The target was a GNAT family acetyltransferase with this sequence: MRIREATADDAQTVKDELLVPGFRETAAVAPEYSELDEEGVADAGIDRWLGDDDRVLFVAEADDSLAGYVSGGRHDSPTIYARGPYANVDGLYVKPALRRDGLADRLLDRFEAWAAEWGCEHVGVSAHVENGAALALYDDRYERTYVSYRGRLGDE

The starting design was an 88-residue minibinder: GESILDVLYESGFQPQNPNQESLAESIVKALRPEGLDVEKAKAEFKKAAADYAFANPGQADFLDRLASFLFSGGSEERYRELIRRLQR

This is the structural model for those sequences.
Amino acid sequence: MRIREATADDAQTVKDELLVPGFRETAAVAPEYSELDEEGVADAGIDRWLGDDDRVLFVAEADDSLAGYVSGGRHDSPTIYARGPYANVDGLYVKPALRRDGLADRLLDRFEAWAAEWGCEHVGVSAHVENGAALALYDDRYERTYVSYRGRLGDE
Amino acid sequence: GESILDVLYESGFQPQNPNQESLAESIVKALRPEGLDVEKAKAEFKKAAADYAFANPGQADFLDRLASFLFSGGSEERYRELIRRLQR
Repeated sequence: MRIREATADDAQTVKDELLVPGFRETAAVAPEYSELDEEGVADAGIDRWLGDDDRVLFVAEADDSLAGYVSGGRHDSPTIYARGPYANVDGLYVKPALRRDGLADRLLDRFEAWAAEWGCEHVGVSAHVENGAALALYDDRYERTYVSYRGRLGDE
Repeated sequence: GESILDVLYESGFQPQNPNQESLAESIVKALRPEGLDVEKAKAEFKKAAADYAFANPGQADFLDRLASFLFSGGSEERYRELIRRLQR
């Protein structure tokens, strides 16, 4: 298994095998608030991470196929805060059949190394409260900092 | 010029945490090449939002809030003012 930056040649494979399945798995975990328009799903891609020095998308290759990805970016903090630059994970997905001990951790390690090379002081990520596997992974690596709340209006 | 996040903050749109900051910056950055063309910017917003929404379903509502801030109100003048500031 090898972790490398994605290229334009990977775009369709990453979309079909990683992005779209990841969206559907995430929607299955939290269906009430994560329904997306199928037209928007059809338009999804990775070009935004390929053409920007402040963004990155790493893929994990297993044999002749892709096993997973991590994507994210580097950001300067708003000037009203004293904190320095930071990185944030935009996406993380490992194919179910290829979920082995440590693949998600290795992808995150590679992303963190990229972020550190750019001078980021910390890294962040979010997960849905019902996503037990993601929460277990992130709790082992990071600290919880914020929670978000949502409520339906007018529904009995 | 001015940073995307500082302009958003000063315009009345304040992300509540770094995860929201990263999304707002990434989306507005994707819109900049469309300039003042509001219809192209709306189309690009939809595409960029789809690209980013897959990772975290809790952020989809934030993207809706950002779209509402930029494009609601009929005139879309808020989007145009933001882009003008970022161009200088």

The site offered the binder several kinds of surface. Binder helix 1 lay against a target loop carrying Pro78, Thr79 and Ile80. Helix 2 crossed a polar stretch that included target Arg55, His75, Tyr86 and Asn88. Helix 3 met target Arg48 and Trp49 and a hydrophobic patch around Leu19 and Phe23, while helix 4 reached target Thr26 and Arg150.

All structures and binding effects described here were predicted by computation, and none was measured in a laboratory. Each candidate was made from the current lead, the best design up to that point, and compared with it.

The first candidate carried N17L/K29N. Binder Asn17, in a loop, had rested against target Tyr146, and Lys29 in helix 2 had formed salt bridges with target Asp52 and Asp54, close to Arg55. The candidate ranked worse, and its position on the target could not be modelled reliably. Removing a positive charge beside two carboxylates was a plausible cost, though the two changes could not be separated.

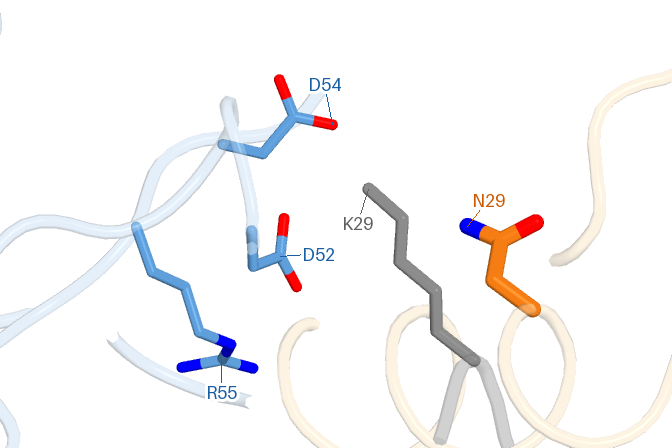
K29N is shown near target Asp52, Asp54 and Arg55, with the old side chain gray, the new one orange and target residues blue. The close-ups each come from a single predicted structure, whose polar contacts are dashed; a bond that most other predictions lack is treated as absent in the text.

Next came E21V/S26D/K46R. In helix 2, binder Glu21 had touched target Pro78, paired with Arg83 and hydrogen-bonded to Tyr86, while binder Ser26 had hydrogen-bonded to target Arg55. Lys46 in helix 3 had paired with target Asp37 and Glu39. Predicted binding was reduced, with no dependable structure to inspect. Arginine preserved the charge at position 46, so suspicion fell more on the helix 2 changes.

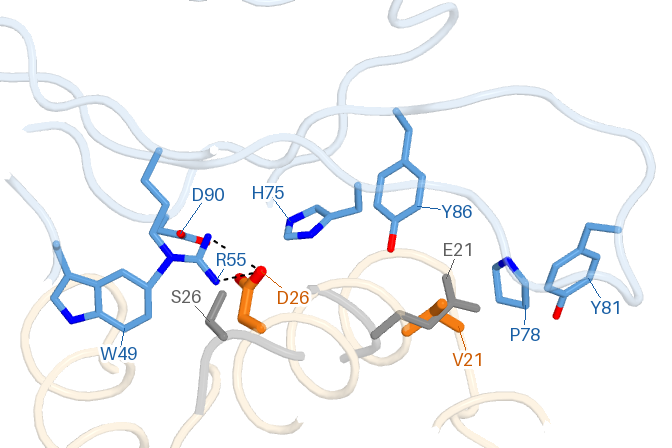
E21V and S26D are shown with target Arg55, His75, Pro78 and Tyr86.

E25Q altered a helix 2 glutamate that had hydrogen-bonded to target His75. The result was a predicted loss, and the new contacts were uncertain. Glutamine has nearly the same shape without the charge, which suggested that the charge helped in the setting of the starting design.

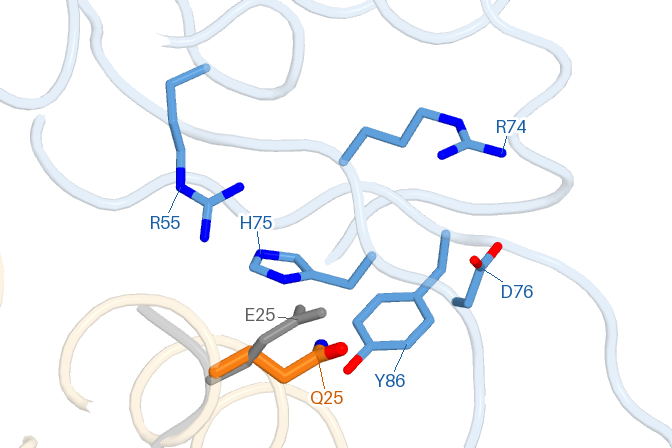
E25Q is laid onto the earlier design's pose, beside target His75 and Asp76.

S22T/A48Q enlarged two small binder residues: Ser22, which had sat against target His75 and Asn88, and Ala48, which had lain against target Arg48. This pair was inferior by the score. No trustworthy pose emerged, but crowding at either position could have been responsible.

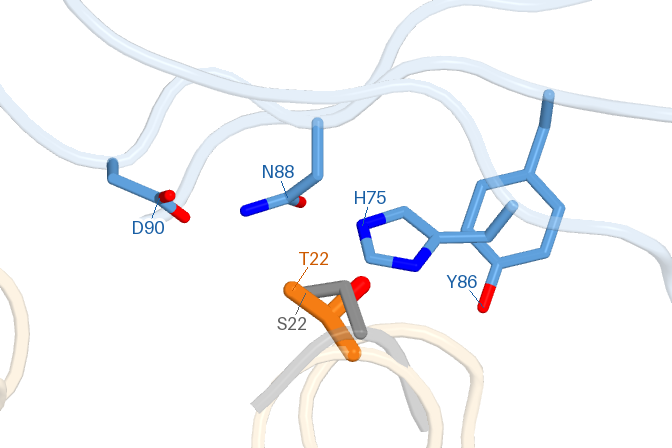
S22T appears among target His75, Tyr86, Asn88 and Asp90.

In E25Q/P57N, the change facing target His75 was joined by one at the start of helix 4, where binder Pro57 had touched target Thr26 and His128. The candidate ranked worse and could not be placed with confidence. Proline's rigidity may have helped, but E25Q had already lost ground alone, so the effect of P57N remained unknown.

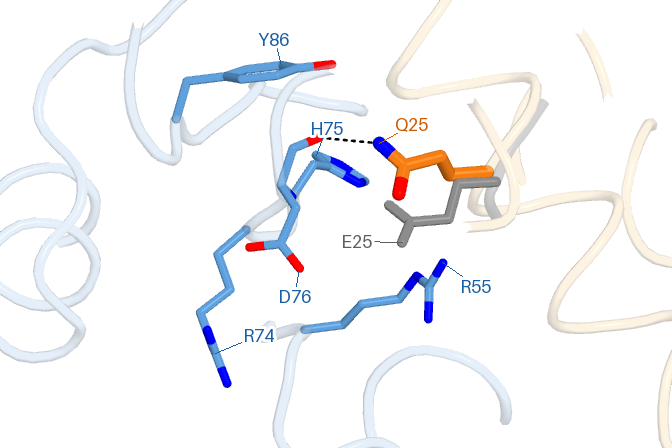
E25Q is drawn with target Arg55, His75, Asp76 and Tyr86.

D51T changed a well-connected residue of helix 3. Binder Asp51 had hydrogen-bonded to the backbone of target Gly45, leaned on Arg48 and Trp49, and formed a salt bridge with Arg48. Predicted binding fell, and the pose was unresolved. Threonine cannot supply that salt bridge, and its branched side chain is also less suited to a helix.

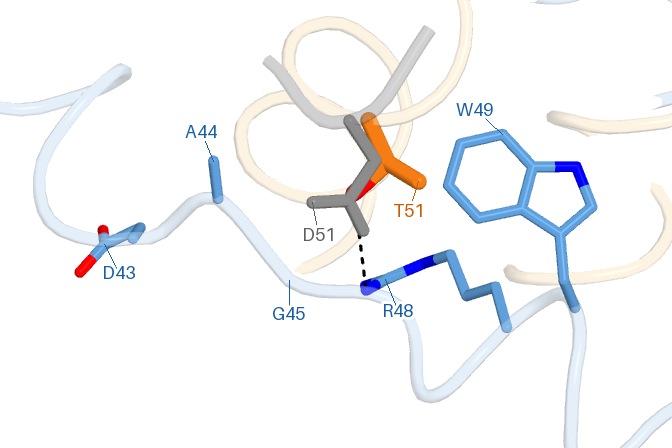
D51T is shown beside target Gly45, Arg48 and Trp49.

K46N/D61N neutralized two binder charges. Lys46 had paired with target Asp37 and Glu39, and Asp61 in helix 4 with target Arg150. A predicted loss followed, without a reliable model of the complex. Weaker electrostatic attraction at either site was a reasonable explanation.

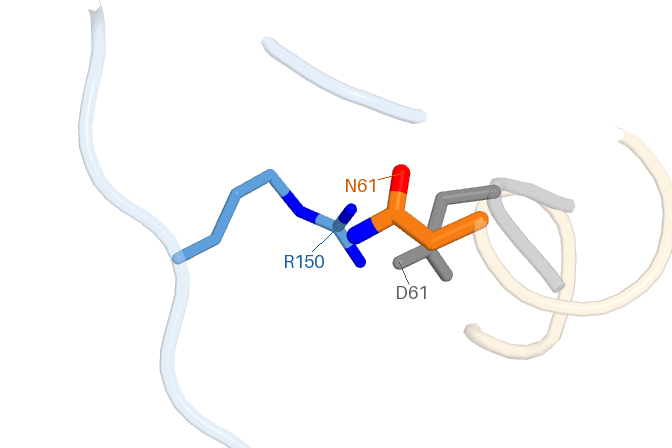
D61N is overlaid on the earlier design's pose next to target Arg150.

N56I put a hydrophobic side chain in the loop after helix 3, where binder Asn56 had hydrogen-bonded to target Ser126. It ranked worse and gave no clear pose. Isoleucine's side chain cannot make that bond, and it may also have fitted the turn poorly.

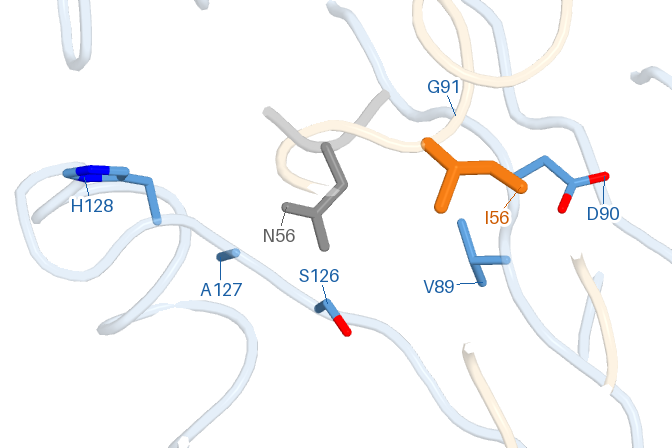
N56I is placed on the earlier design's pose near target Asp90, Ser126 and His128.

D51S returned to the binder aspartate that had engaged target Gly45, Arg48 and Trp49. Serine proved inferior by the score, with its contacts undetermined. Since both a branched and an unbranched hydroxyl residue had lost here, the missing carboxylate became a likelier cause than branching.

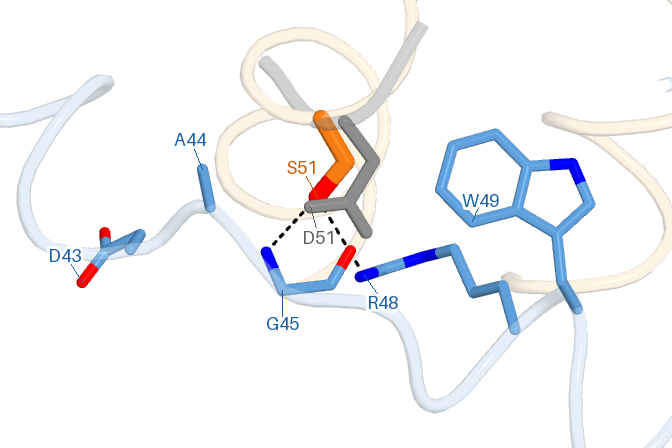
D51S appears with target Ala44, Gly45, Arg48 and Trp49.

S26D, on its own, replaced the binder serine that had hydrogen-bonded to target Arg55. Predicted binding was reduced, and no firm pose was available. An aspartate beside an arginine looks attractive, but this spot may have lacked room for a larger, strongly hydrated group. The starting design was still the current lead.

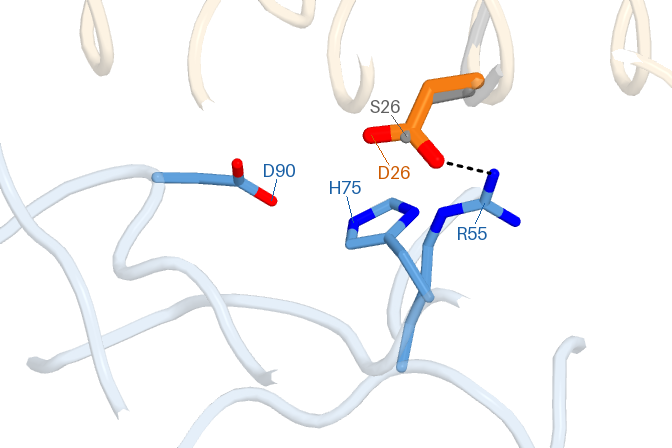
S26D is shown with target Arg55, His75 and Asp90.

S3K/Q59Y changed binder Ser3, which had no lasting target contact near the N-terminus, and Gln59 in helix 4, which had only grazed target Ser126. The candidate ranked better and became the current lead. Lys3 lay against target Asp76 and hydrogen-bonded to the backbone of Ser77. Tyr59 rested on target Asp90 and hydrogen-bonded to both Asn88 and Asp90. Elsewhere, binder Tyr52 gained a hydrogen bond to target Arg55, and binder Phe54 and Ala55 reached target Val20 and Trp49, respectively. Either change could have helped, since both added contacts where there had been little to lose.

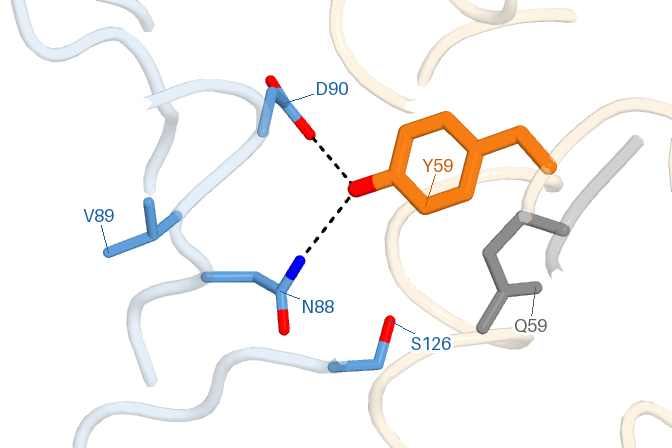
Q59Y is drawn with target Asn88, Val89, Asp90 and Ser126.

E25Q/A30D/F54L followed. Binder Glu25 had hydrogen-bonded to target His75 but also sat near the like charge of Asp76. Ala30 in helix 2 had scarcely reached target Arg48, and Phe54 in helix 3 had contacted target Lys15, Leu19, Val20, Phe23, Val41 and Ala44. The outcome was a predicted gain, and all three changes were carried forward.

Binder Asp30 formed salt bridges with target Arg48 and Arg55, despite the nearby Asp52. Leu54 kept the phenylalanine's partners, while Gln25 stayed against target His75 without the hydrogen bond or the charge repulsion. The new salt bridges were a likely benefit, though none of the changes was isolated here. Given its earlier loss, E25Q may simply have been carried along.

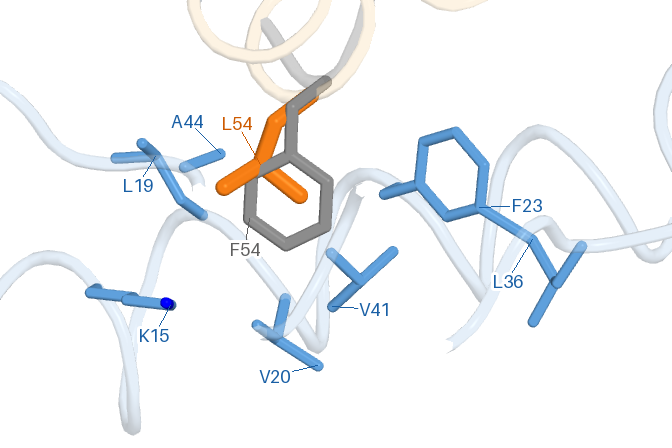
F54L is shown among target Leu19, Val20, Phe23, Val41 and Ala44.

D30Q/Y52S replaced that aspartate, the partner of target Arg48 and Arg55, along with binder Tyr52 in helix 3, which had lain against target Arg48, Trp49 and Asp90 and hydrogen-bonded to Arg55. The candidate ranked far worse, with no credible pose. Losing a charge and a large ring together probably left both target arginines poorly engaged.

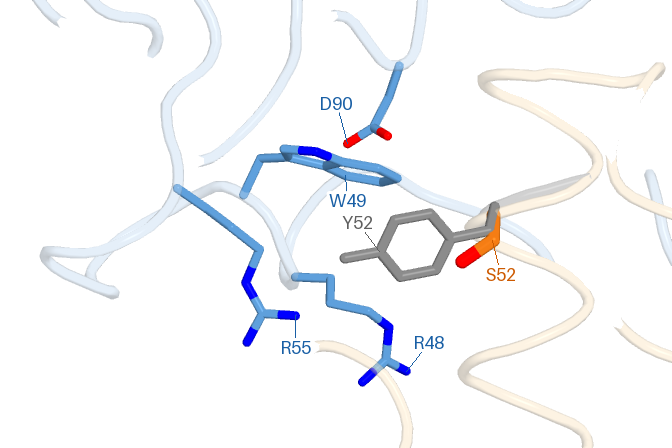
Y52S is laid onto the earlier design's pose with target Arg48, Trp49, Arg55 and Asp90.

P18V/E21W/S22W rebuilt the start of helix 2. Binder Pro18 had touched target Tyr86 and Tyr146, Glu21 had met target Pro78 and Arg83, and Ser22 had faced target His75 and Asn88. The predicted loss was large, and the new arrangement could not be established. Two tryptophans may have overfilled the space, besides removing the salt bridge to Arg83.

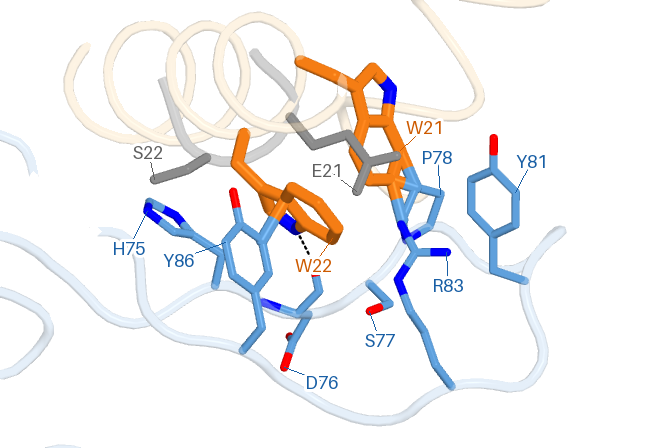
S22W and E21W appear with target His75, Pro78, Arg83 and Tyr86.

The next candidate was N19S/E21Q/P57Y. Binder Asn19 in helix 2 had hydrogen-bonded to target Asn88, Glu21 had paired with target Arg83, and Pro57 had nestled against target Phe23, Thr26 and Tyr33. It was far inferior by the score. Yet Ser19 hydrogen-bonded to target Asn88 and Ser126, Gln21 hydrogen-bonded to target Arg83, and Tyr57 spread over target Phe23, Thr26, Ala30, Ser34 and His128. These contacts did not readily explain so large a drop. The loss of the salt bridge or of proline's backbone restraint may have outweighed them.

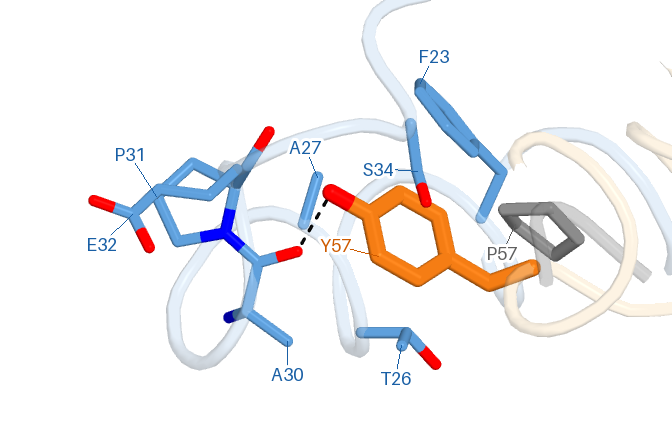
P57Y is drawn beside target Phe23, Thr26, Ala30 and Ser34.

S26T added a methyl group to binder Ser26, which by then only brushed target Arg55. Predicted binding was reduced. Thr26 made fuller contact with that arginine, while binder Leu54 lost touch with target Lys15. As with aspartate, extra bulk at position 26 may have disturbed how the binder sat.

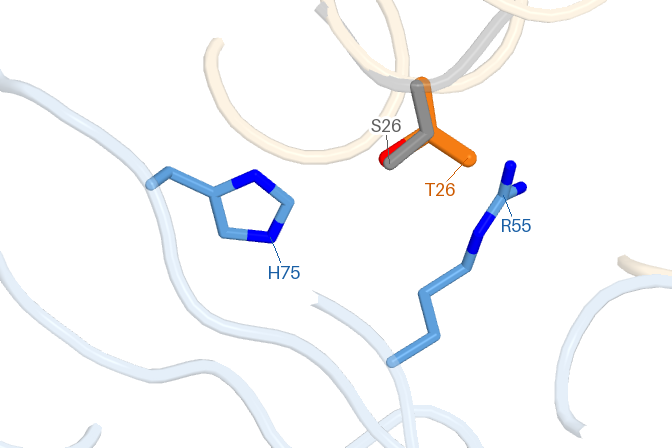
S26T is shown near target Arg55 and His75.

N19S/S26G shortened two helix 2 residues, the asparagine bonded to target Asn88 and the serine at the edge of target Arg55. Predicted binding improved, making this the current lead. Binder Ser19 kept a hydrogen bond to Asn88, and the Gly26 backbone hydrogen-bonded to Arg55, although binder Ser22 lost contact with target His75. Glycine may have let the arginine approach the backbone, which would fit the losses with larger residues, but its effect was not separated from that of N19S.

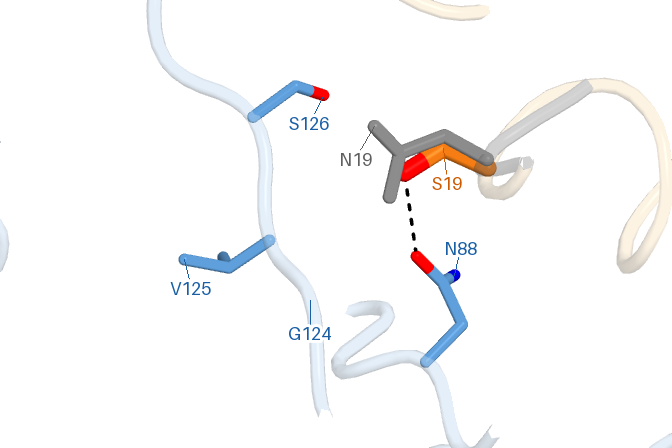
N19S appears with target Asn88, Val125 and Ser126.

R32L replaced a helix 2 arginine that had made no persistent contact with the target. The candidate ranked better, and the change was kept. Leu32 had no steady target partner either, so interface contacts did not explain the gain. An effect on the binder's own fold or net charge was possible.

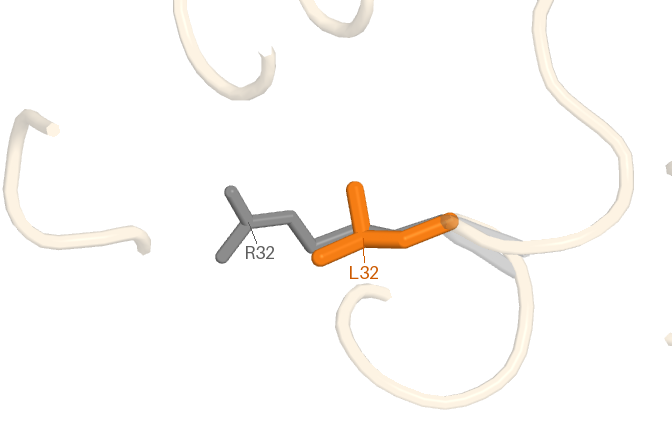
R32L is shown with no target residue near enough to be drawn.

The best design overall carried S3K/N19S/E25Q/S26G/A30D/R32L/F54L/Q59Y. It ranked far better than the start, and its interface was predicted with confidence. Its sequence was: GEKILDVLYESGFQPQNPSQESLAQGIVKDLLPEGLDVEKAKAEFKKAAADYALANPGYADFLDRLASFLFSGGSEERYRELIRRLQR

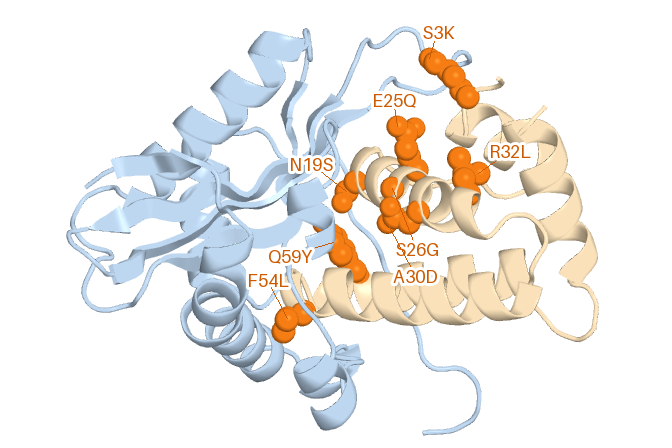
The whole final complex is shown with the target pale blue, the binder pale orange and the side chains that differ from the start as orange spheres.

Taken together, the predictions favored a binder that matched this target's charges. Acidic residues at binder positions 30, 44 and 51 surrounded target Arg48, with Asp30 also reaching Arg55, and Asp51 had the most direct support from single changes. Binder Glu21 met target Arg83, Lys29 met target Asp52 and Asp54, and Asp61 met target Arg150, though these were only ever changed in combinations.

The favored design also placed tyrosines at binder positions 52 and 59, combining ring contact with hydrogen bonds around target Arg55, Asn88 and Asp90. It kept a hydrophobic residue at 54 for the target's Leu19, Val20 and Phe23 patch, and prolines at 18 and 57. Binder Leu5, Asp6 and Tyr9 held the target's Pro78 to Ile80 loop but were never varied.

Small residues were preferred at binder positions 22 and 26, and asparagine over isoleucine at 56. The predictions argued against adding bulk at those two helix 2 positions or giving up established salt bridges, and they tended to favor candidates that included changes at positions with little prior contact.